The target was FMN-dependent NADH-azoreductase.

Target sequence: MNVSVILGHPYENSFNAAIAKAAAEALEEHGHTVIFHDLYREGFSPVIPKEELVSDHTEDPLVIEHQQEIREADGVIIIHPNWWGQPPAILKGWVDRVLRENVAYTFPEGDNGGGLPIGRLKVKAALVFNTSNTPEKRENEVFGDPLERLWRDCIFDFCGVKVFNRRMFRVIADSSEEDRKQWIFQTKEMVREYFPK

Starting minibinder: MEEITAEEFAELAKSSESVKKYKEAMEKHGLDPKNFKLLLDEIPNVLVLYNGKTVYLADADGKVEKYEITGSIETFLGRVLQ

Co-folded model of the target and the binder:
């Protein structure tokens, strides 16, 4: 399988980066092809220009590359921290510019967006790994776990991806080395489950 | 992250390729482990050196970054190394 791994953390030696590395390793051990993107290191531009609103194409070579790759991907794995109950701006910009109409989804002729979208991705499974410094009670009982709604429903289900799972590792700031080793092990297990040999 | 002594760091450098590379990076940048508190875990794979509000991050590629922080080391690390 061709699997896109998308990392959204500005520090290359972060725990998010370690999760992304572990996910890529688990995919390769199962014989899958990894298409790896570190959005910060690649300088991905998250700001959608006016020209991309007035037409359905972009002249940004990196955005074009991502659009082509996600159209052909059999799987996608996304890794990012929980910032304000949301992904980092650069990763949200990746959603805005890459998961475009006629790339990731479309509407039937005559529908102006009020009906059900038709998914355009070949993606068979999507995984999202998050880190958080927010305690579980605050995340679930005060914020309502908005990343779950965002990734499962607003993004992947909307694009026709029905096989989805997400894991948030928390509280990173209070974690021991043994906690983080266990979370890396769990990352690899989940990747192997959804992307078998 | 776990604090280690300069002696423990020197001993780990004998058996760990990553720690050997951190030691080489520190030497290249004139950083003596005895002048800092050292934080080292296997994950994330980075050496933290700090003294007061000055923080250095050393990686296995020989890159050393210096920061002056305004809050606690714990707050800084929780944001950067998450």
């Amino acid at each position: 399988m061709n699997v896109s791994v998308i990392l959204g953390h500005p520090y290359e030696n972060s725990f998010n980066a370690a999760i992304a590395k572990a996910a890529a390793e688990a995919l390769e051990e199962h014989g899958h092809t990894v298409i790896f993107h570190d959005l910060y290191r690649e300088g991905f531009s998250p700001v959608i220009p006016k020209e991309e609103l007035v037409s359905d194409h972009t002249e940004d070579p990196l955005v074009i590359e991502h659009q082509q790759e996600i159209r052909e991907a059999d799987g996608v794995i996304i890794i990012h921290p929980n910032w304000w109950g949301q992904p980092p701006a650069i990763l949200k910009g990746w959603v805005d510019r890459v998961l475009r109409e006629n790339v990731a989804y479309t509407f039937p002729e005559g529908d102006n967006g009020g009906g059900l979208p038709i998914g355009r991705l070949k993606v068979k499974a999507a995984l999202v790994f998050n880190t958080s410094n927010t305690p579980e009670k605050r995340e679930n009982e005060v914020f309502g776990d908005p990343l779950e709604r965002l990734w499962r429903d607003c993004i992947f289900d909307f694009c026709g991806v029905k096989v989805f799972n997400r894991r948030m590792f928390r509280v990173i700031a209070d974690s021991s080395e043994e906690d983080r080793k266990q979370w890396i092990f769990q990352t690899k297990e989940m990747v192997r489950e959804y992307f078998p040999k | 992250m776990e604090e280690i002594t300069a002696e423990e760091f020197a001993e780990l450098a004998k058996s760990s390729e990553s720690v050997k590379k951190y030691k080489e990076a520190m030497e290249k940048h004139g950083l003596d482990p005895k002048n800092f508190k050292l934080l080292l875990d296997e994950i994330p794979n980075v050496l933290v050196l700090y003294n007061g509000k000055t923080v250095y991050l050393a990686d296995a590629d020989g890159k050393v970054e210096k920061y002056e922080i305004t809050g606690s080391i714990e707050t800084f690390l929780g944001r950067v190394l998450q």

All structures and binding outcomes here were predicted computationally, and none was measured in an experiment.

The first candidate combined N45S, L57W, V80I and Q82Y. In the starting binder, strand residue N45 grazed target N13, while L57 (strand 3) and V80 (helix 3) rested against target Y11. The terminal Q82 packed against target T131 and I172, its backbone hydrogen-bonding to H9, F15 and N16. The variant showed greatly reduced predicted binding, so the starting design remained the template, the one on which further substitutions were made. The model could not place this variant reliably. Crowding by the new aromatic rings was plausible, but no single substitution could be blamed.

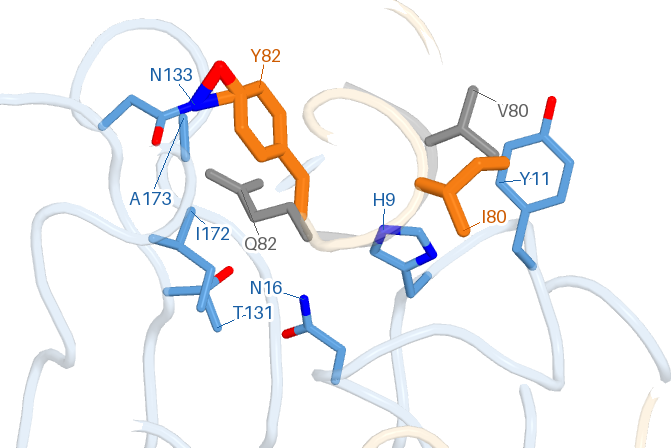
Binder Q82Y and V80I near target Y11, N16, T131 and I172, with old side chains gray, new ones orange and target residues blue. Here and below, any dashes link polar atoms that lie close in one sampled model; the description keeps to bonds found in a majority of the models.

Next came D41Q, I43L, E65A and Q82H. Binder D41, on strand 1, formed a salt bridge with target R180, and loop residue I43 nestled among target F15, R180, K181 and I184. E65, on strand 4, lay near the like-charged target E12, and Q82 made the terminal contacts above. With these in place, the binder was predicted to underperform the template. No dependable bound arrangement emerged to show which change mattered.

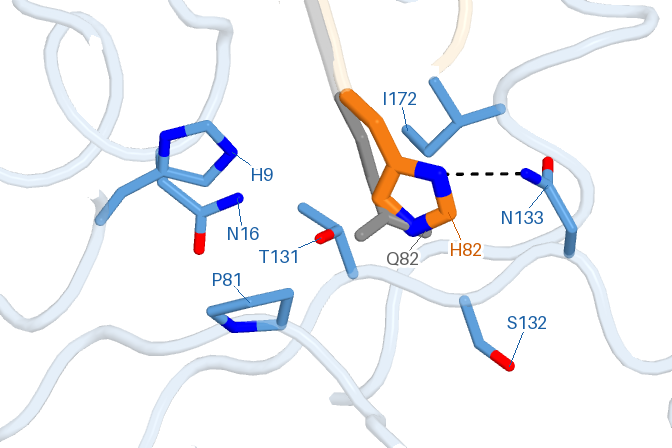
Binder Q82H beside target H9, N16, T131 and I172.

Another candidate paired N45D with G78A. Binder N45 only brushed target N13, and G78, in helix 3, hydrogen-bonded through its backbone to target N133. The binder bearing both was predicted to engage the target more tightly, and it became the template. Both positions kept their contacts, while binder P44 stopped packing against target R180, so the contacts did not explain the gain. Alanine may have steadied the helix, though it was never tested alone.

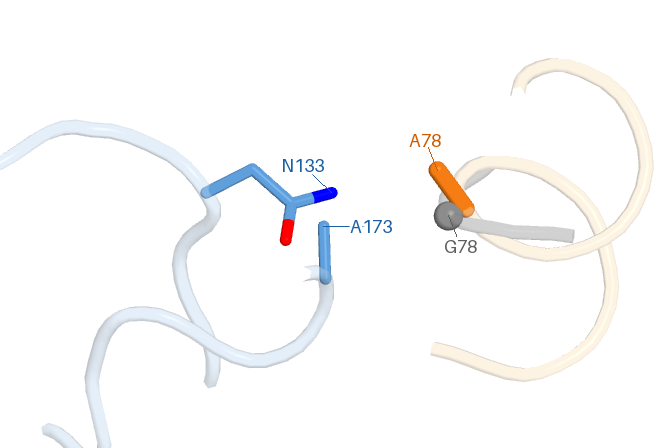
Binder G78A next to target N133 and A173.

I43M, L57A, R79G and L81F were then tried together. Binder I43 occupied the patch around target F15 and I184, L57 and L81 leaned on target Y11, and R79 skimmed target H9. L81 also shared a backbone hydrogen bond with target F15. Under these substitutions, computed affinity fell steeply, and the complex could not be modelled with confidence. Lost packing at Y11 or a glycine-weakened helix could have contributed.

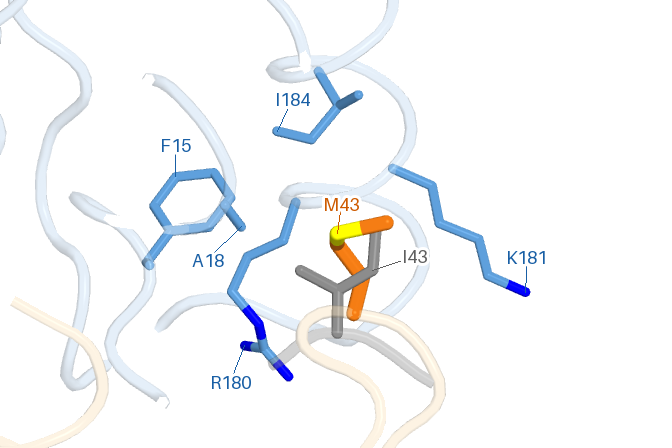
Binder I43M among target F15, R180, K181 and I184.

E65W alone replaced the binder glutamate lying near target E12. After this substitution, the binder was expected to hold on far more loosely than the template, and its placement was uncertain. Removing an apparent charge repulsion was evidently not enough, at least with a large aromatic ring as the replacement.

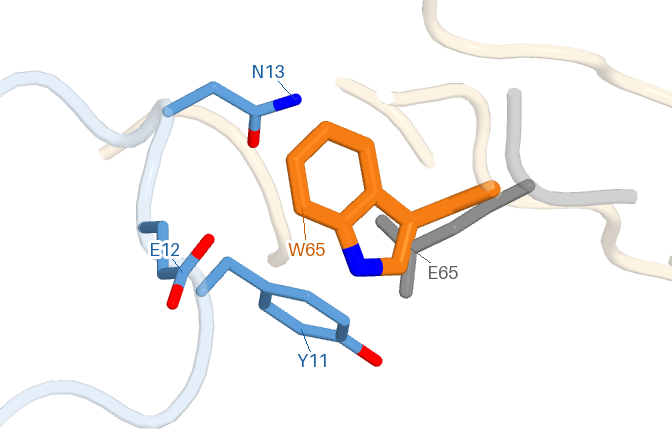
Binder E65W near target Y11, E12 and N13.

The following candidate carried I43L and D59V. Binder I43 sat against the target's F15 patch, and D59, on strand 3, hydrogen-bonded to target N13 close to the acidic E12. This variant showed sharply reduced predicted binding. L43 retained the isoleucine's contacts, whereas V59 merely packed against N13. The salt bridge from binder K63 to target E12 disappeared, although binder E65 gained contacts with target Y11. The lost polar interactions were a likely cost, but a poorer fit of leucine could not be excluded.

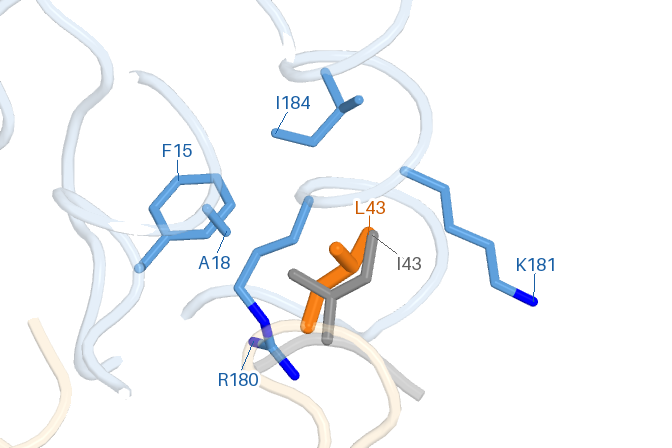
Binder I43L against target F15, R180, K181 and I184.

E65A, on its own, trimmed the binder glutamate near target E12 to a methyl group. With it in place, the binder fell far short of the template in the prediction. A65 made no consistent contact with the target. Since both a large and a small replacement fared badly, the glutamate probably supplied something useful, perhaps a polar interaction or support for the fold, that its proximity to E12 did not reveal.

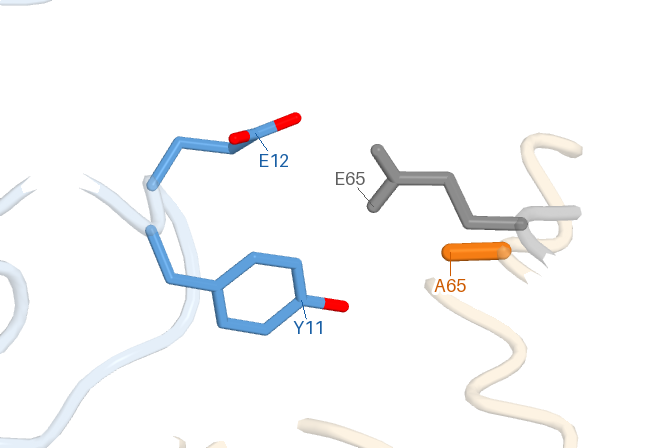
Binder E65A beside target Y11 and E12.

E42A, I43M, K63R and Q82F came as a set. Binder loop residue E42 formed a salt bridge with target K181, as K63 on strand 4 did with target E12. I43 covered the F15 patch, and Q82 by now also hydrogen-bonded to target T131. The binder bearing this set was predicted to engage far less tightly than the template, with no trustworthy pose. Phenylalanine cannot make glutamine's side-chain hydrogen bonds, which offered one possible cause among several.

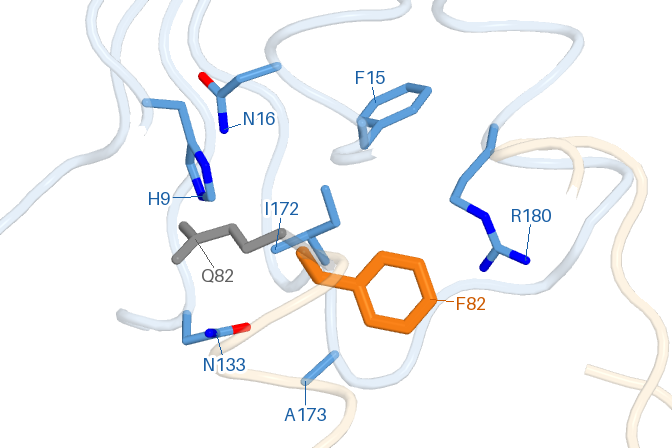
Binder Q82F near target F15, N16, N133 and I172.

I43W changed only the binder isoleucine lodged among target F15, R180, K181 and I184. Under this substitution, predicted affinity dropped a long way, and the model found no convincing complex. This patch, formed by hydrophobic residues and the aliphatic stems of arginine and lysine, probably had too little room for an indole ring.

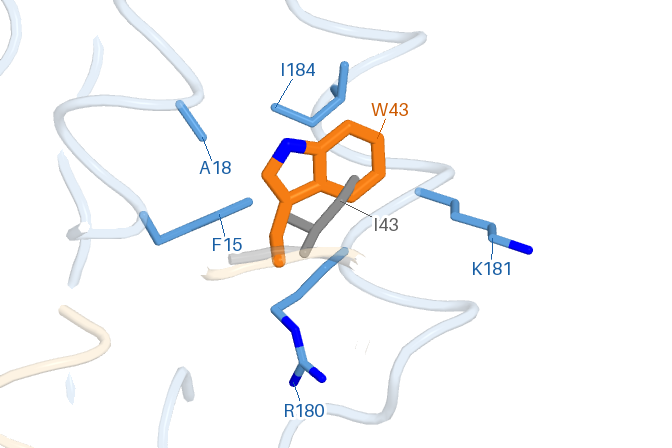
Binder I43W among target F15, A18, R180, K181 and I184.

D41S and P44E were tested next. Binder D41 paired with target R180 while lying near the like-charged E177, and loop residue P44 lightly touched target N13, S14, F15 and R180. Afterward, the modelled binder held on more loosely than the template. E44 packed against those residues and took over the salt bridge to R180, but S41 made only glancing contact, and binder E42 lost its bridge to target K181. The new carboxylate also sat near E177, so the repulsion may simply have moved.

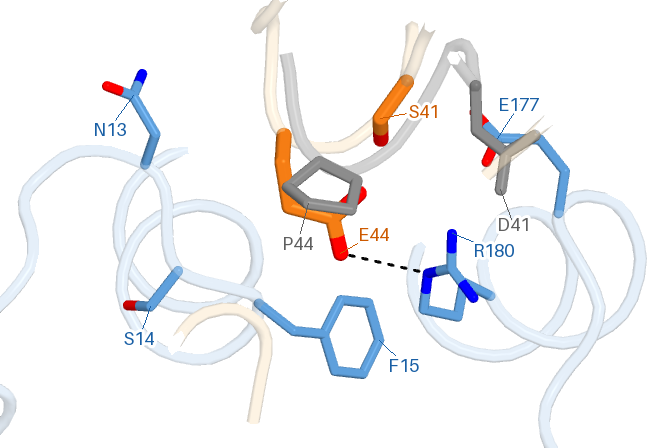
Binder P44E and D41S near target N13, F15, E177 and R180.

A further candidate combined D41R, V46N, L81N and Q82T. Binder D41 bridged to target R180, V46 on strand 2 grazed target Y11 and N13, and L81 and Q82 tied the chain's end to target Y11, F15, N16 and T131. The variant showed much weaker predicted binding and could not be positioned reliably. An arginine facing R180 or disrupted terminal packing might have been responsible.

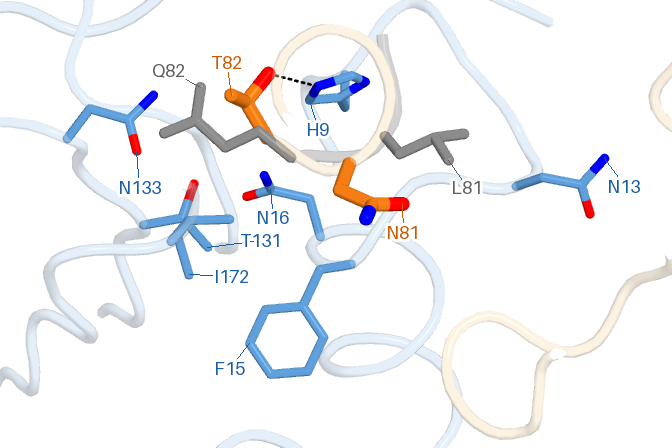
Binder Q82T and L81N near target F15, N16, T131 and I172.

Then came E2D, D41S, I43V and P44M. Binder E2, in the opening loop, had no lasting target contact, while D41 paired with target R180, I43 filled the F15 patch and P44 skimmed its edge. With these in place, the binder was predicted to outperform the template, and all four were carried forward. S41 hydrogen-bonded to target E177, and V43 kept the patch while adding packing and a backbone hydrogen bond to E177. M44 lay against target S14, F15 and R180, and D2 just reached the target around E177. Elsewhere, binder D45 and E65 gained hydrogen bonds to target N13 and Y11, respectively, while E42 again lost its salt bridge. Because D41S had also appeared in a losing candidate, its neighbors probably mattered, perhaps by adding packing without a negative charge at position 44.

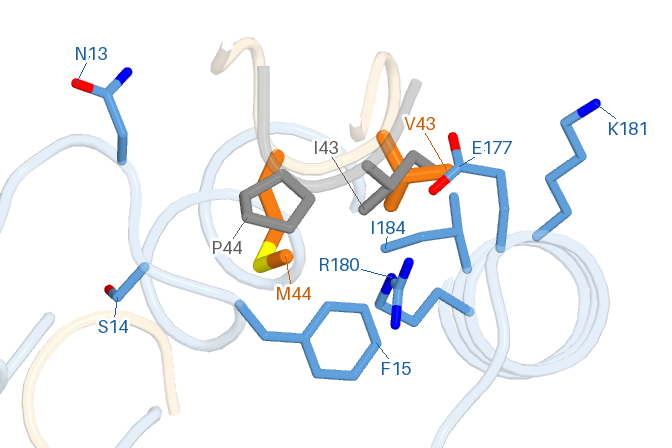
Binder I43V and P44M against target S14, F15, E177, R180 and I184.

L81M altered the binder's helix 3 leucine, which rested on target Y11 and hydrogen-bonded to the backbone of F15. The binder bearing it was predicted to engage about as tightly as the template, so leucine stayed. Methionine reproduced both contacts, suggesting that a similarly sized hydrophobic side chain could do the same job.

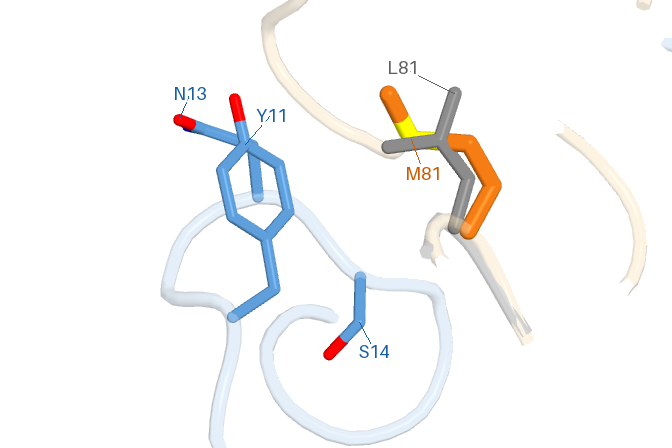
Binder L81M beside target Y11, N13 and S14.

E42H and D45N replaced two binder acids whose backbones hydrogen-bonded to target E177 and N13, respectively. Under this pair, computed affinity moved downward. H42 preserved its bond, but N45 only brushed target N13 and K21. Together with the earlier gain involving N45D, this hinted that aspartate suited position 45, although neither candidate isolated it.

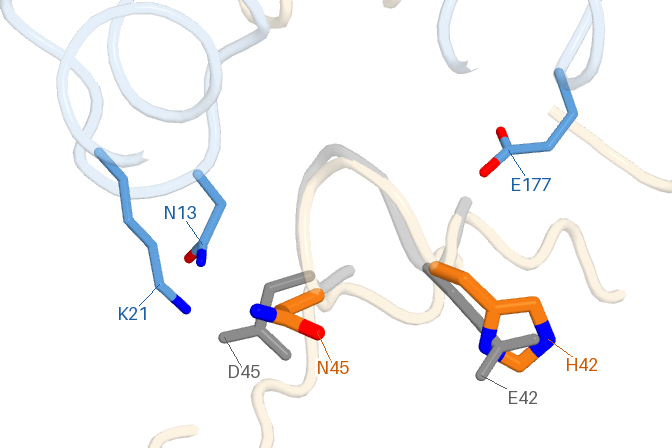
Binder E42H and D45N near target N13, K21 and E177.

D59N swapped the binder's strand 3 aspartate for its neutral amide. In this template, D59 lay near target E12 and no longer hydrogen-bonded to N13. After the substitution, the binder was predicted to hold on more tightly, and it became the template. N59 hydrogen-bonded to target N13, while binder V46 lost its packing there. Asparagine likely relieved repulsion while still offering a polar partner, which the earlier valine could not do.

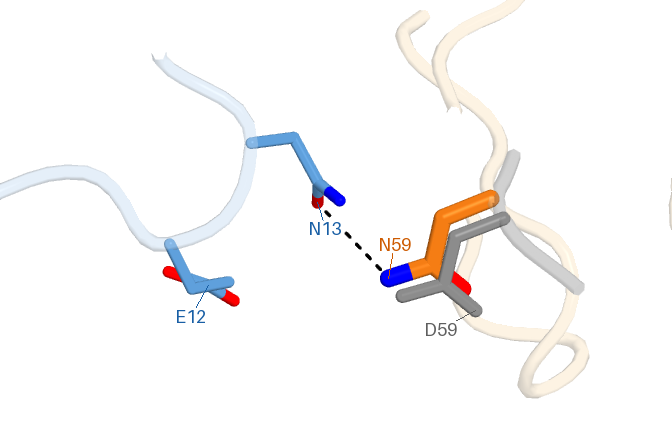
Binder D59N beside target E12 and N13.

The best design overall carried E2D, D41S, I43V, P44M, N45D, D59N and G78A. It was predicted to bind far better than the start, with a confidently modelled interface.

Final sequence: MDEITAEEFAELAKSSESVKKYKEAMEKHGLDPKNFKLLLSEVMDVLVLYNGKTVYLANADGKVEKYEITGSIETFLARVLQ

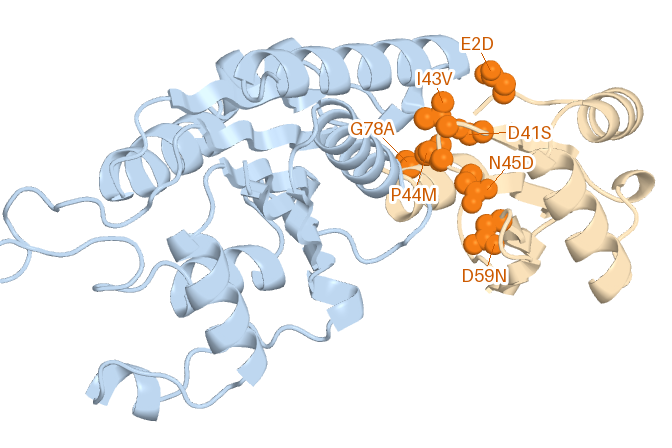
The whole final complex, with the target pale blue, the binder pale orange and side chains that differ from the start as orange spheres.

Overall, the predictions favored a compact, branched hydrophobic residue at binder position 43, against target F15, R180, K181 and I184. Valine served well there alongside methionine at 44 and a serine at 41 that bonded to target E177, though these arrived together. Along target Y11, E12 and N13, the favored binder residues were polar: a neutral amide at 59, lysine at 63, glutamate at 65 and probably aspartate at 45. The best design also kept aliphatic side chains at 57, 80 and 81 against target Y11, and a terminal Q82 bonded to target F15, N16, W83 and T131. The clearest things to avoid were tryptophan at 43 and either tryptophan or alanine at 65. Every candidate that replaced L57 or Q82 also lost predicted affinity, but always in company with other substitutions, so that warning was less certain.